The most distinctive feature of this site is an arginine in one of the target's loops, a charged side chain that invites an acidic partner. The target is a LytR/AlgR family response regulator transcription factor from Emticicia, or perhaps one domain of it; proteins of this family bind DNA to control transcription. The binder was a small helical protein of 94 residues.

Target sequence: MKTIENIHVGSRTYVPPETIVMIQSDANYSLIYLVNGQKFIVSTCLKILEKRFAVINSFARVHKSFLVNLDYFKSYQEGHFLLENDLICIVSRRKFKRLREDNRVNLLND
Starting binder sequence: DLEFLDVYFDDPDFQDRVEDYFAAQGYDQAIRIAIFNILYRIKAGGASAEEADERIAEKFGFTEAEIEAIEQLVENELLPQIRQLYEEWKREQQ

Computed backbone of the complex, before any changes:
Amino acid sequence: MKTIENIHVGSRTYVPPETIVMIQSDANYSLIYLVNGQKFIVSTCLKILEKRFAVINSFARVHKSFLVNLDYFKSYQEGHFLLENDLICIVSRRKFKRLREDNRVNLLND
Amino acid sequence: DLEFLDVYFDDPDFQDRVEDYFAAQGYDQAIRIAIFNILYRIKAGGASAEEADERIAEKFGFTEAEIEAIEQLVENELLPQIRQLYEEWKREQQ
Repeated sequence: MKTIENIHVGSRTYVPPETIVMIQSDANYSLIYLVNGQKFIVSTCLKILEKRFAVINSFARVHKSFLVNLDYFKSYQEGHFLLENDLICIVSRRKFKRLREDNRVNLLND
Repeated sequence: DLEFLDVYFDDPDFQDRVEDYFAAQGYDQAIRIAIFNILYRIKAGGASAEEADERIAEKFGFTEAEIEAIEQLVENELLPQIRQLYEEWKREQQ
């Protein structure tokens, strides 16, 4: 079993990418939302975090303010993703359509 | 020449070195976020400084005068210090 290396998110903090549900931009800093319900601020902008997480196939920049781990996607409704832990983020209908066409989101109607 | 800022934003080890210096100065989280925003603006050359400054001031309770003071701190003291840390860090990479 090969683990993915932890990603530097700022201030000597490395995070296992599989623990992140989403990353939200606020001004020039970022808020990281974990699957365990914790949230914390990092002094690293979303543009740089997007580059660091680019090697991880499940992460997608779905909006100027949101970098999302698609492994935690639950549903899409009215311009928003619902994610694990009842987190929501903005995703346009056009962007959602492209993600579906690229098989990046798996929408099970069950 | 602002190469050291490119490295600050891109290289985790150098970023941690600079952040350690800020911690040694006793800057709290709010001041460090404000410093980061100002450094980002200087590197990027383009983001609306007023909008980001206003959001940070509202979130952390800074007055306009305090933001201006932090800007002067960055320009007059921290940029030269970060450049010095960068030159030291470069020598260590050889």

No affinity was ever measured here: the structures and the binding verdicts alike are computed predictions, and whether any design really binds is unknown.

The arginine is the target's R12. In the starting model, binder D20 formed a salt bridge with it, while D16 hydrogen-bonded to its backbone and to H8. Nearby, binder P12 packed on H8. Binder helix 3 lay over a mostly polar stretch, N28, S43, T44 and C45, with Y29 beside it. On helix 4, R55 paired with the target's D26, I56 packed on A27, and K59 lay against Y29. At the other edge, binder F9 and D10 met I48, K51 and R52.

Round 1 combined P12R/E19D/I56A. P12 and E19 sit on helix 2, where P12 packed on H8 and E19 only grazed S11; I56, on helix 4, packed on A27. The P12R/E19D/I56A mutant was predicted to bind the target less avidly than the working design, which stayed as it was. The model gave no trustworthy placement for the new side chains. Trimming I56 probably cost greasy contact, but the three changes can't be separated.

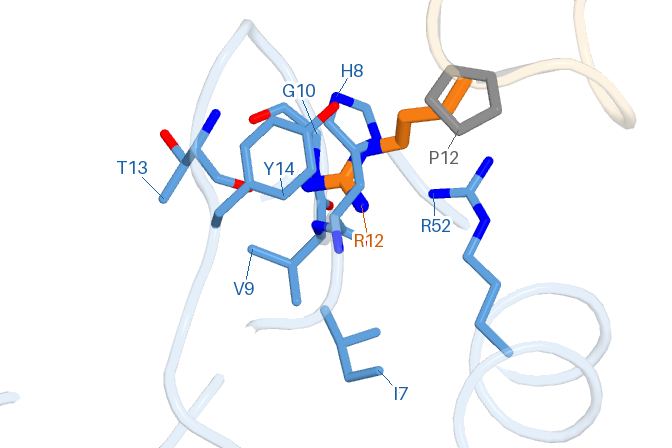
P12R laid onto the earlier design's pose, near target H8, Y14 and R52; the old side chain is gray, the new one orange and the target's residues blue. Throughout, dashed lines are the polar contacts of just the one model drawn; the text follows the consensus of the predictions, so the two can differ.

Round 2 brought D10E/Y40H/E58A. D10, on helix 1, held a salt bridge with K51; Y40, on helix 3, packed on N28 and C45; E58, on helix 4, had no steady contact. The D10E/Y40H/E58A variant was a stronger binder than the working design, by prediction, and all three changes were carried forward. E10 now made a backbone hydrogen bond to R52, and H40 hydrogen-bonded to N28 while still packing on it. A ring that is also polar plausibly suits N28, though no single change can claim the gain.

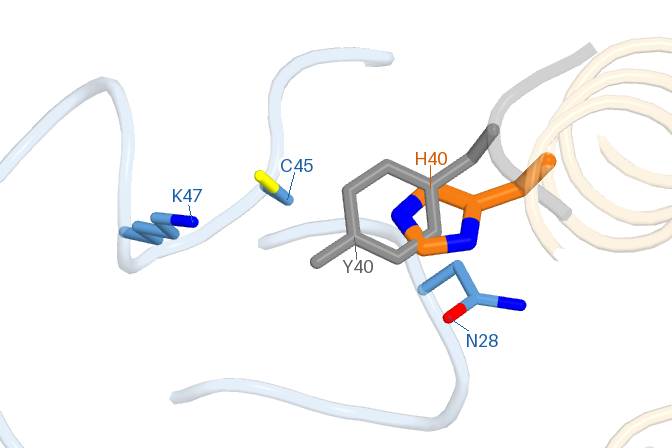
Y40H beside target N28, C45 and K47.

Round 3 was D16N alone. D16, on helix 2, hydrogen-bonded to H8 and to the backbone of R12, and packed on both residues. The prediction for D16N against the target was a regression from the working design, so D16 stayed. The asparagine's pose was not reliable. Since the two side chains are nearly the same size, the lost negative charge near R12 is the likely reason.

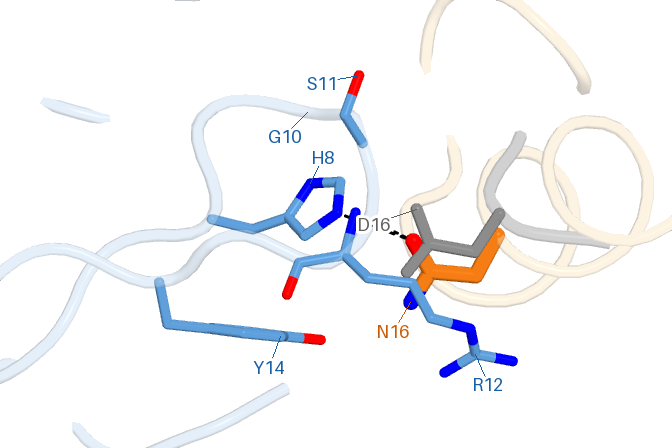
D16N among target H8, S11, R12 and Y14.

Round 4 set E10S/F36E/R55H together. E10 gave its backbone hydrogen bond to R52, F36 on helix 3 packed on N28, Y29, S43 and T44, and R55 held its salt bridge with D26. In this model, E10S/F36E/R55H appeared to leave the binder much worse at binding the target, and it was dropped. None of the replacements settled into a dependable pose. Histidine is a less dependable positive charge than arginine opposite D26, which may have contributed.

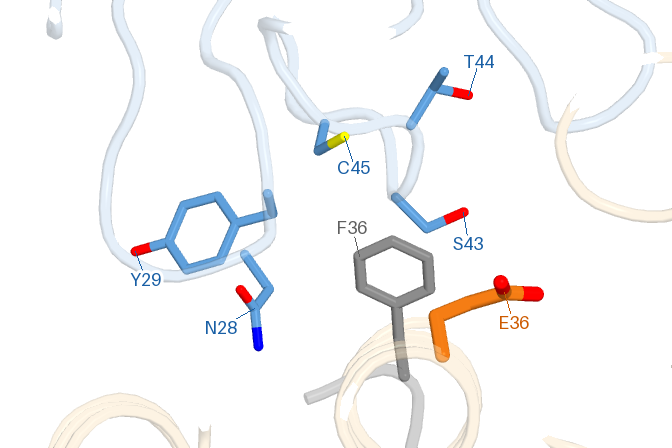
F36E facing target N28, Y29, S43 and T44.

Round 5 was Q15R/H40Q/I56A. Q15, on helix 2, hydrogen-bonded to the backbone of S43; H40 served N28; I56 packed on A27. As a variant of the working design, Q15R/H40Q/I56A was predicted to be a far weaker binder, and the design was left alone. The new contacts could not be read with confidence. H40Q gave up a ring and I56A gave up greasy bulk, so either could have hurt.

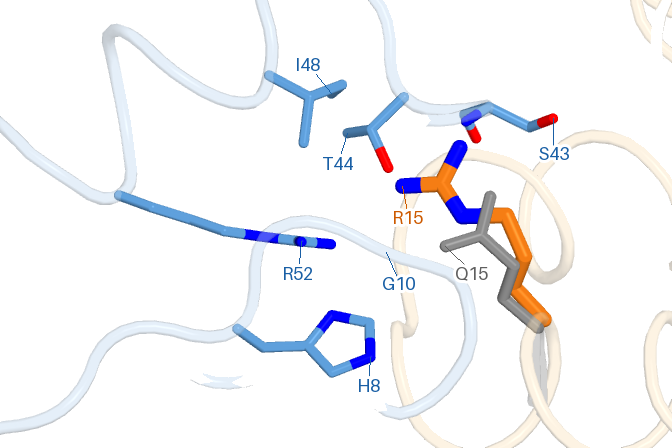
Q15R laid onto the earlier design's pose, near target S43, T44 and R52.

Round 6 changed only H40R, at the helix 3 position that hydrogen-bonded to N28 and packed on it. The H40R mutant was expected to bind the target far less avidly than the working design, so H40 was kept. Where the arginine would sit remained unclear. A long, charged chain probably fits beside N28 less well than a compact ring.

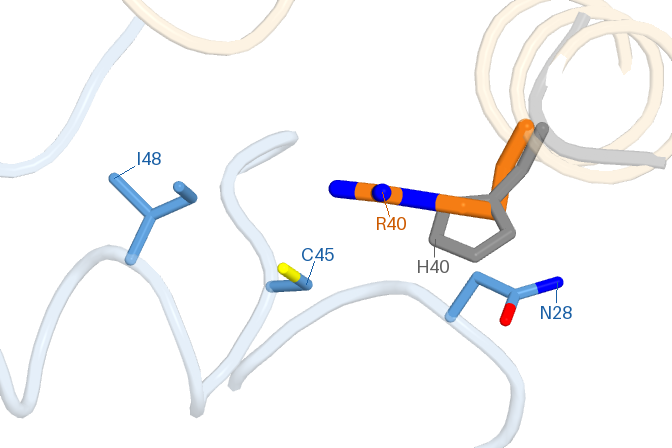
H40R laid onto the earlier design's pose, near target N28, C45 and I48.

Round 7 joined E10K/D13L/D16N. E10 still offered its backbone to R52, D13 on helix 2 lightly brushed Y14, and D16 made its contacts with H8 and R12. The E10K/D13L/D16N variant was a much weaker binder than the working design in the prediction, and was not kept. No firm contacts emerged for it. All three changes removed negative charge from a side facing R12, K51 and R52, a likely penalty; D16N had already lost ground alone.

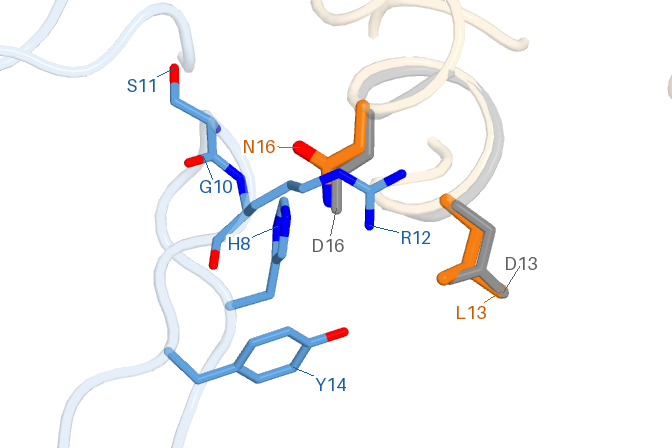
D16N and D13L laid onto the earlier design's pose, near target H8, R12 and Y14.

Round 8 carried F9H/R55F/K59M. F9, on helix 1, now touched I48 and R52 only lightly; R55 was paired with D26; K59 packed on Y29. F9H/R55F/K59M against the target was predicted to be a large regression from the working design, which stood. The replacements had no pose worth trusting. R55F left D26 without its charged partner, one probable cost among three changes.

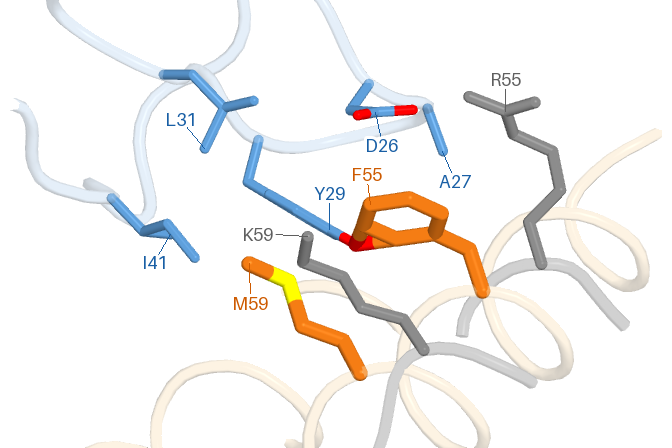
K59M and R55F near target D26, A27, Y29 and I41.

Round 9 was P12D/D20E/F36I. P12 packed on H8, D20 held the salt bridge with R12, and F36 covered N28, Y29, S43 and T44. In this model, P12D/D20E/F36I appeared to leave the binder much worse at binding the target, and nothing was carried forward. The new side chains could not be placed securely. D20E kept its charge, so charge loss there can't be the explanation, and nothing isolates the culprit.

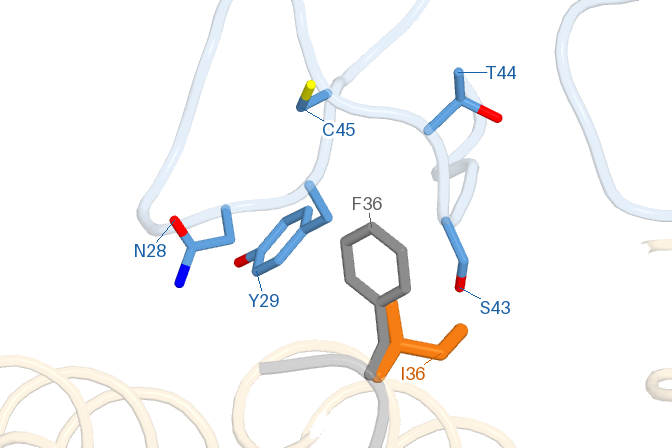
F36I laid onto the earlier design's pose, near target N28, Y29, S43 and T44.

Round 10 was S48D, in a binder loop with no steady contact to the target. As a variant of the working design, S48D was predicted to be an equally effective binder, and S48 was retained. The aspartate touched nothing steadily either, which fits the flat result.

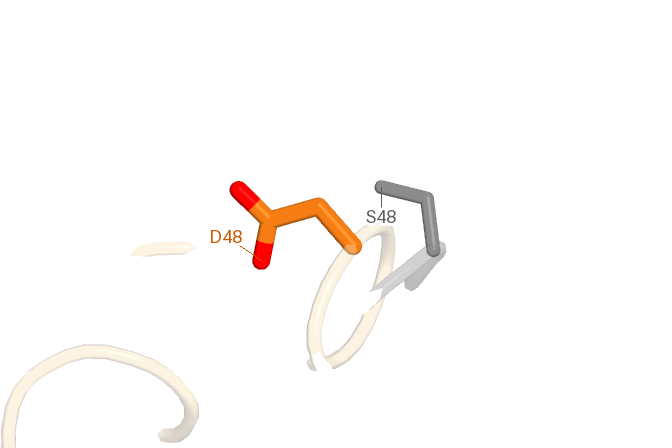
S48D in its binder loop, with no target residue close enough to be drawn.

Round 11 returned to position 36 with F36A alone; the phenylalanine still packed on N28, Y29, S43 and T44. The F36A mutant was predicted to bind the target more avidly than the working design, and A36 was carried forward. A36 itself only skimmed S43. Q15 gained hydrogen bonds to T44 and R52 but lost the one to the S43 backbone; E19 gained one to S11, and E10's backbone bond to R52 went. The smaller side chain may have let its neighbors settle differently.

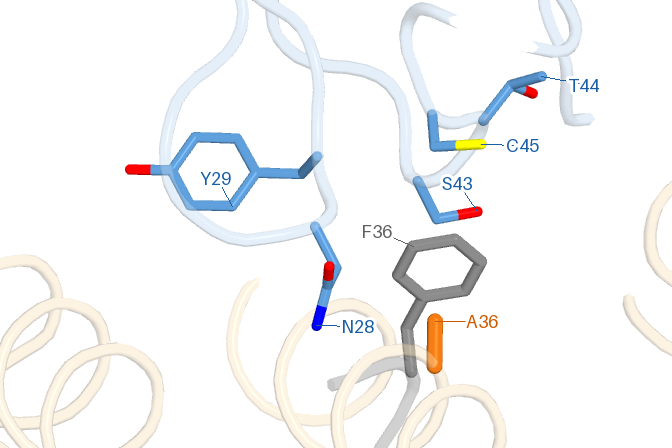
F36A beside target N28, Y29, S43 and T44.

Round 12 was A36N/R41G/A49D. A36 grazed S43, while R41, on helix 3, and A49, in a loop, had no steady contact. The A36N/R41G/A49D variant was a stronger binder than the working design, as computed, and all three changes were kept. N36 still touched S43 only lightly. Q29 now packed on I41, while E19 lost a hydrogen bond to S43 and I33 its packing on I41. A small polar side chain suits a polar neighborhood, but these contacts don't account for the gain.

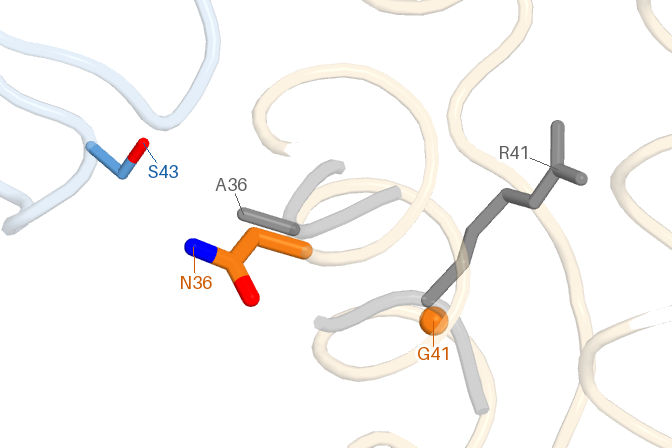
A36N and R41G, with target S43.

Round 13 was E10Q/N37G/K59Q. E10 now held a salt bridge with K51, N37 on helix 3 hydrogen-bonded to N28, and K59 lightly met Y29 and I41. The prediction for E10Q/N37G/K59Q was a steep regression from the working design, which was unchanged. Its contacts could not be resolved reliably. E10Q lost the charge facing K51 and N37G lost its whole side chain, both plausible costs.

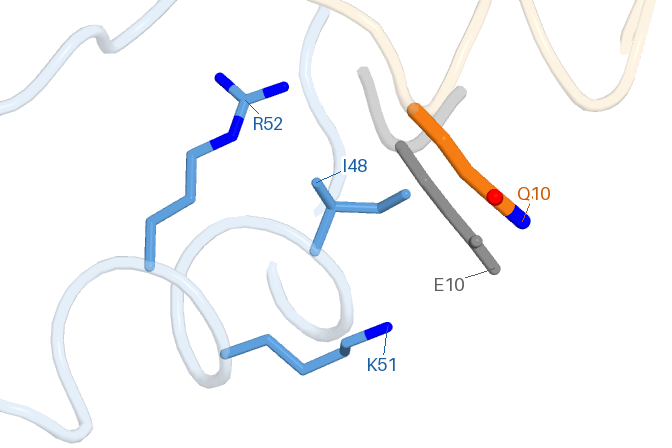
E10Q near target I48, K51 and R52.

Round 14 was Q29K/A52G/K59I. Q29, on helix 3, hydrogen-bonded to the backbone of I41 and packed on that residue; A52, on helix 4, packed on A27; K59 lay lightly on Y29 and I41. In this model, Q29K/A52G/K59I appeared to leave the binder far worse at binding the target, and it was set aside. No placement was secure enough to interpret. Glycine can loosen a helix, so A52G may have contributed.

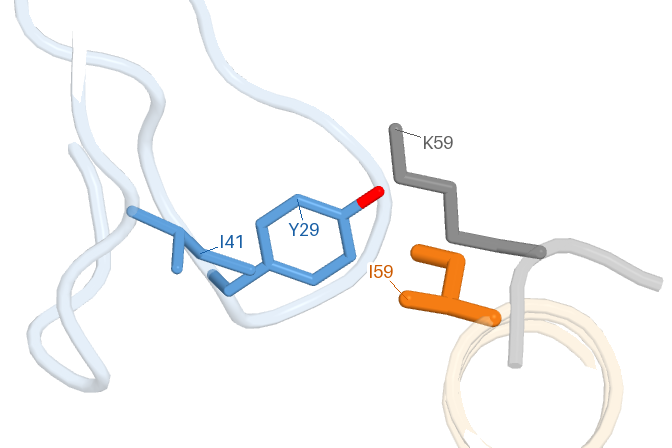
K59I near target Y29 and I41.

Round 15 was F9Y/Q29N/R32L. F9 touched I48 and R52 lightly, Q29 kept its contacts with I41, and R32, on helix 3, brushed S11 and S43. As a variant of the working design, F9Y/Q29N/R32L was predicted to be a far weaker binder, and was not adopted. Y9 packed on I48 with a backbone hydrogen bond to R52, and N29 hydrogen-bonded to S11 and the I41 backbone, but L32 touched nothing steadily. D16 lost its contacts with R12, perhaps the more telling change.

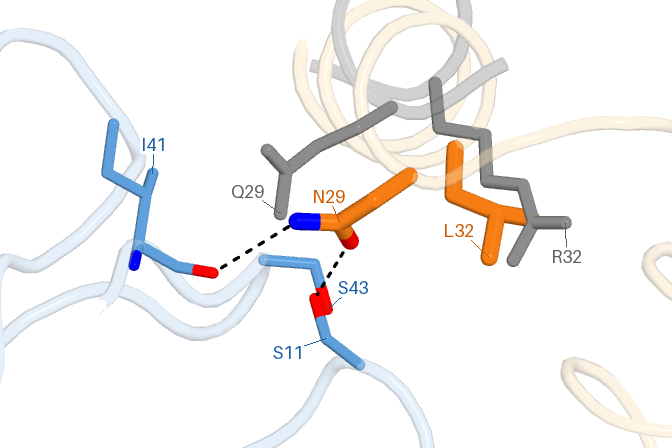
Q29N and R32L near target S11, I41 and S43.

Round 16 was V7A alone, on helix 1, where V7 had no steady contact with the target. The V7A mutant was predicted to bind the target more avidly than the working design, and A7 was carried forward. A7 touched nothing either. E10 exchanged its K51 salt bridge for packing on I48 and a backbone hydrogen bond to R52; I33 regained I41, while I56 lost Y29. The effect was presumably indirect, through a small shift of the binder.

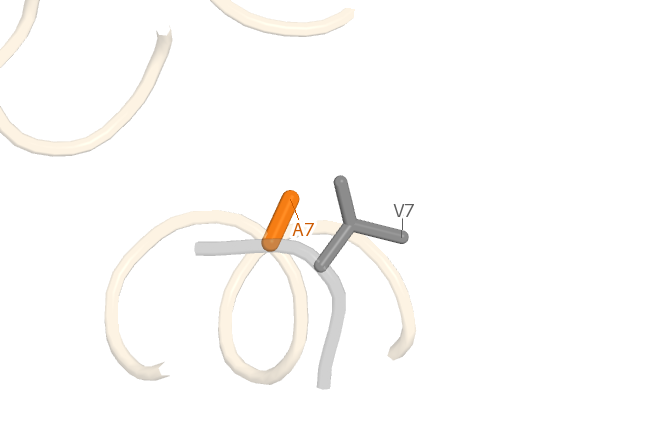
V7A on binder helix 1, with no target residue close enough to be drawn.

Round 17 was I38V/A44S/Q81K, two positions on helix 3 and one on helix 5, none in steady contact with the target. The I38V/A44S/Q81K variant was a weaker binder than the working design in the prediction, and was left out. The new residues made no steady contact. E10 went back to K51, losing I48 and R52, and I33 lost I41. Why changes away from the interface did this is not clear from the contacts.

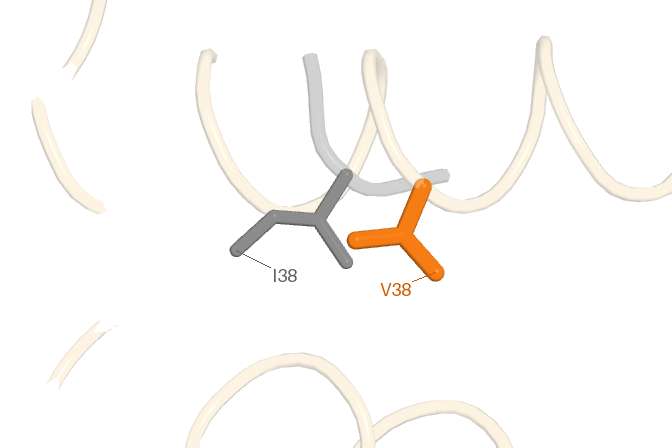
I38V on binder helix 3, with no target residue close enough to be drawn.

Round 18 was K59L alone, at the helix 4 position packing on Y29. K59L against the target was predicted to be a large regression from the working design, so K59 remained. L59 barely reached Y29, and nearby F60 lost its packing there; Q15 lost R52 and Q29 lost I41. Leucine lacks lysine's charge and length, a probable reason, though no charged partner appears in the model.

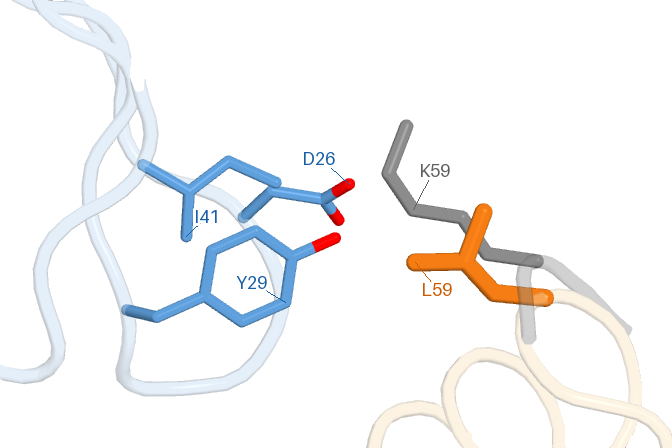
K59L near target D26, Y29 and I41.

The best design overall was therefore the one from round 16, carrying V7A/D10E/F36N/Y40H/R41G/A49D/E58A relative to the start and predicted to bind far better than it.

Final binder sequence: DLEFLDAYFEDPDFQDRVEDYFAAQGYDQAIRIAINNILHGIKAGGASDEEADERIAAKFGFTEAEIEAIEQLVENELLPQIRQLYEEWKREQQ

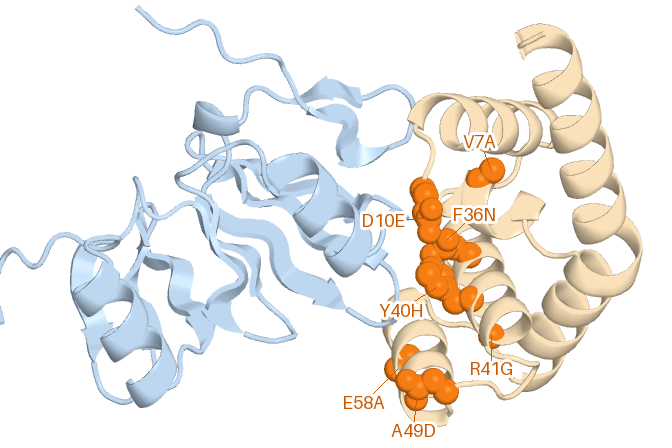
The whole final complex, with the target pale blue, the binder pale orange, and the side chains that differ from the start shown as orange spheres.

What the predictions favor is, first, acid facing the target's basic residues. D16 is the best supported, since D16N lost on its own; D20 pairs with R12, and E10 sits by K51 and R52, where serine, lysine and glutamine all appeared in losing sets. Opposite D26, R55 should stay arginine, although its replacements were never tested alone.

Over N28 and S43, the predictions favor modest, mostly polar side chains: N37, H40, and a small residue at 36. Alanine there beat phenylalanine by itself, and asparagine came in with a further gain; in the final model N36 hydrogen-bonds to the backbone of N28 and S43. Glutamate and isoleucine at 36 came only in losing sets. Arginine at 40 is to be avoided.

The greasy contacts are smaller but worth keeping: P12 on H8, I33 on Y29 and I41, and I56 on A27. K59 should remain lysine beside Y29; leucine failed alone, and methionine, glutamine and isoleucine failed in company. Finally, residues that never touch the target still deserve care: S48D did nothing, yet V7A helped.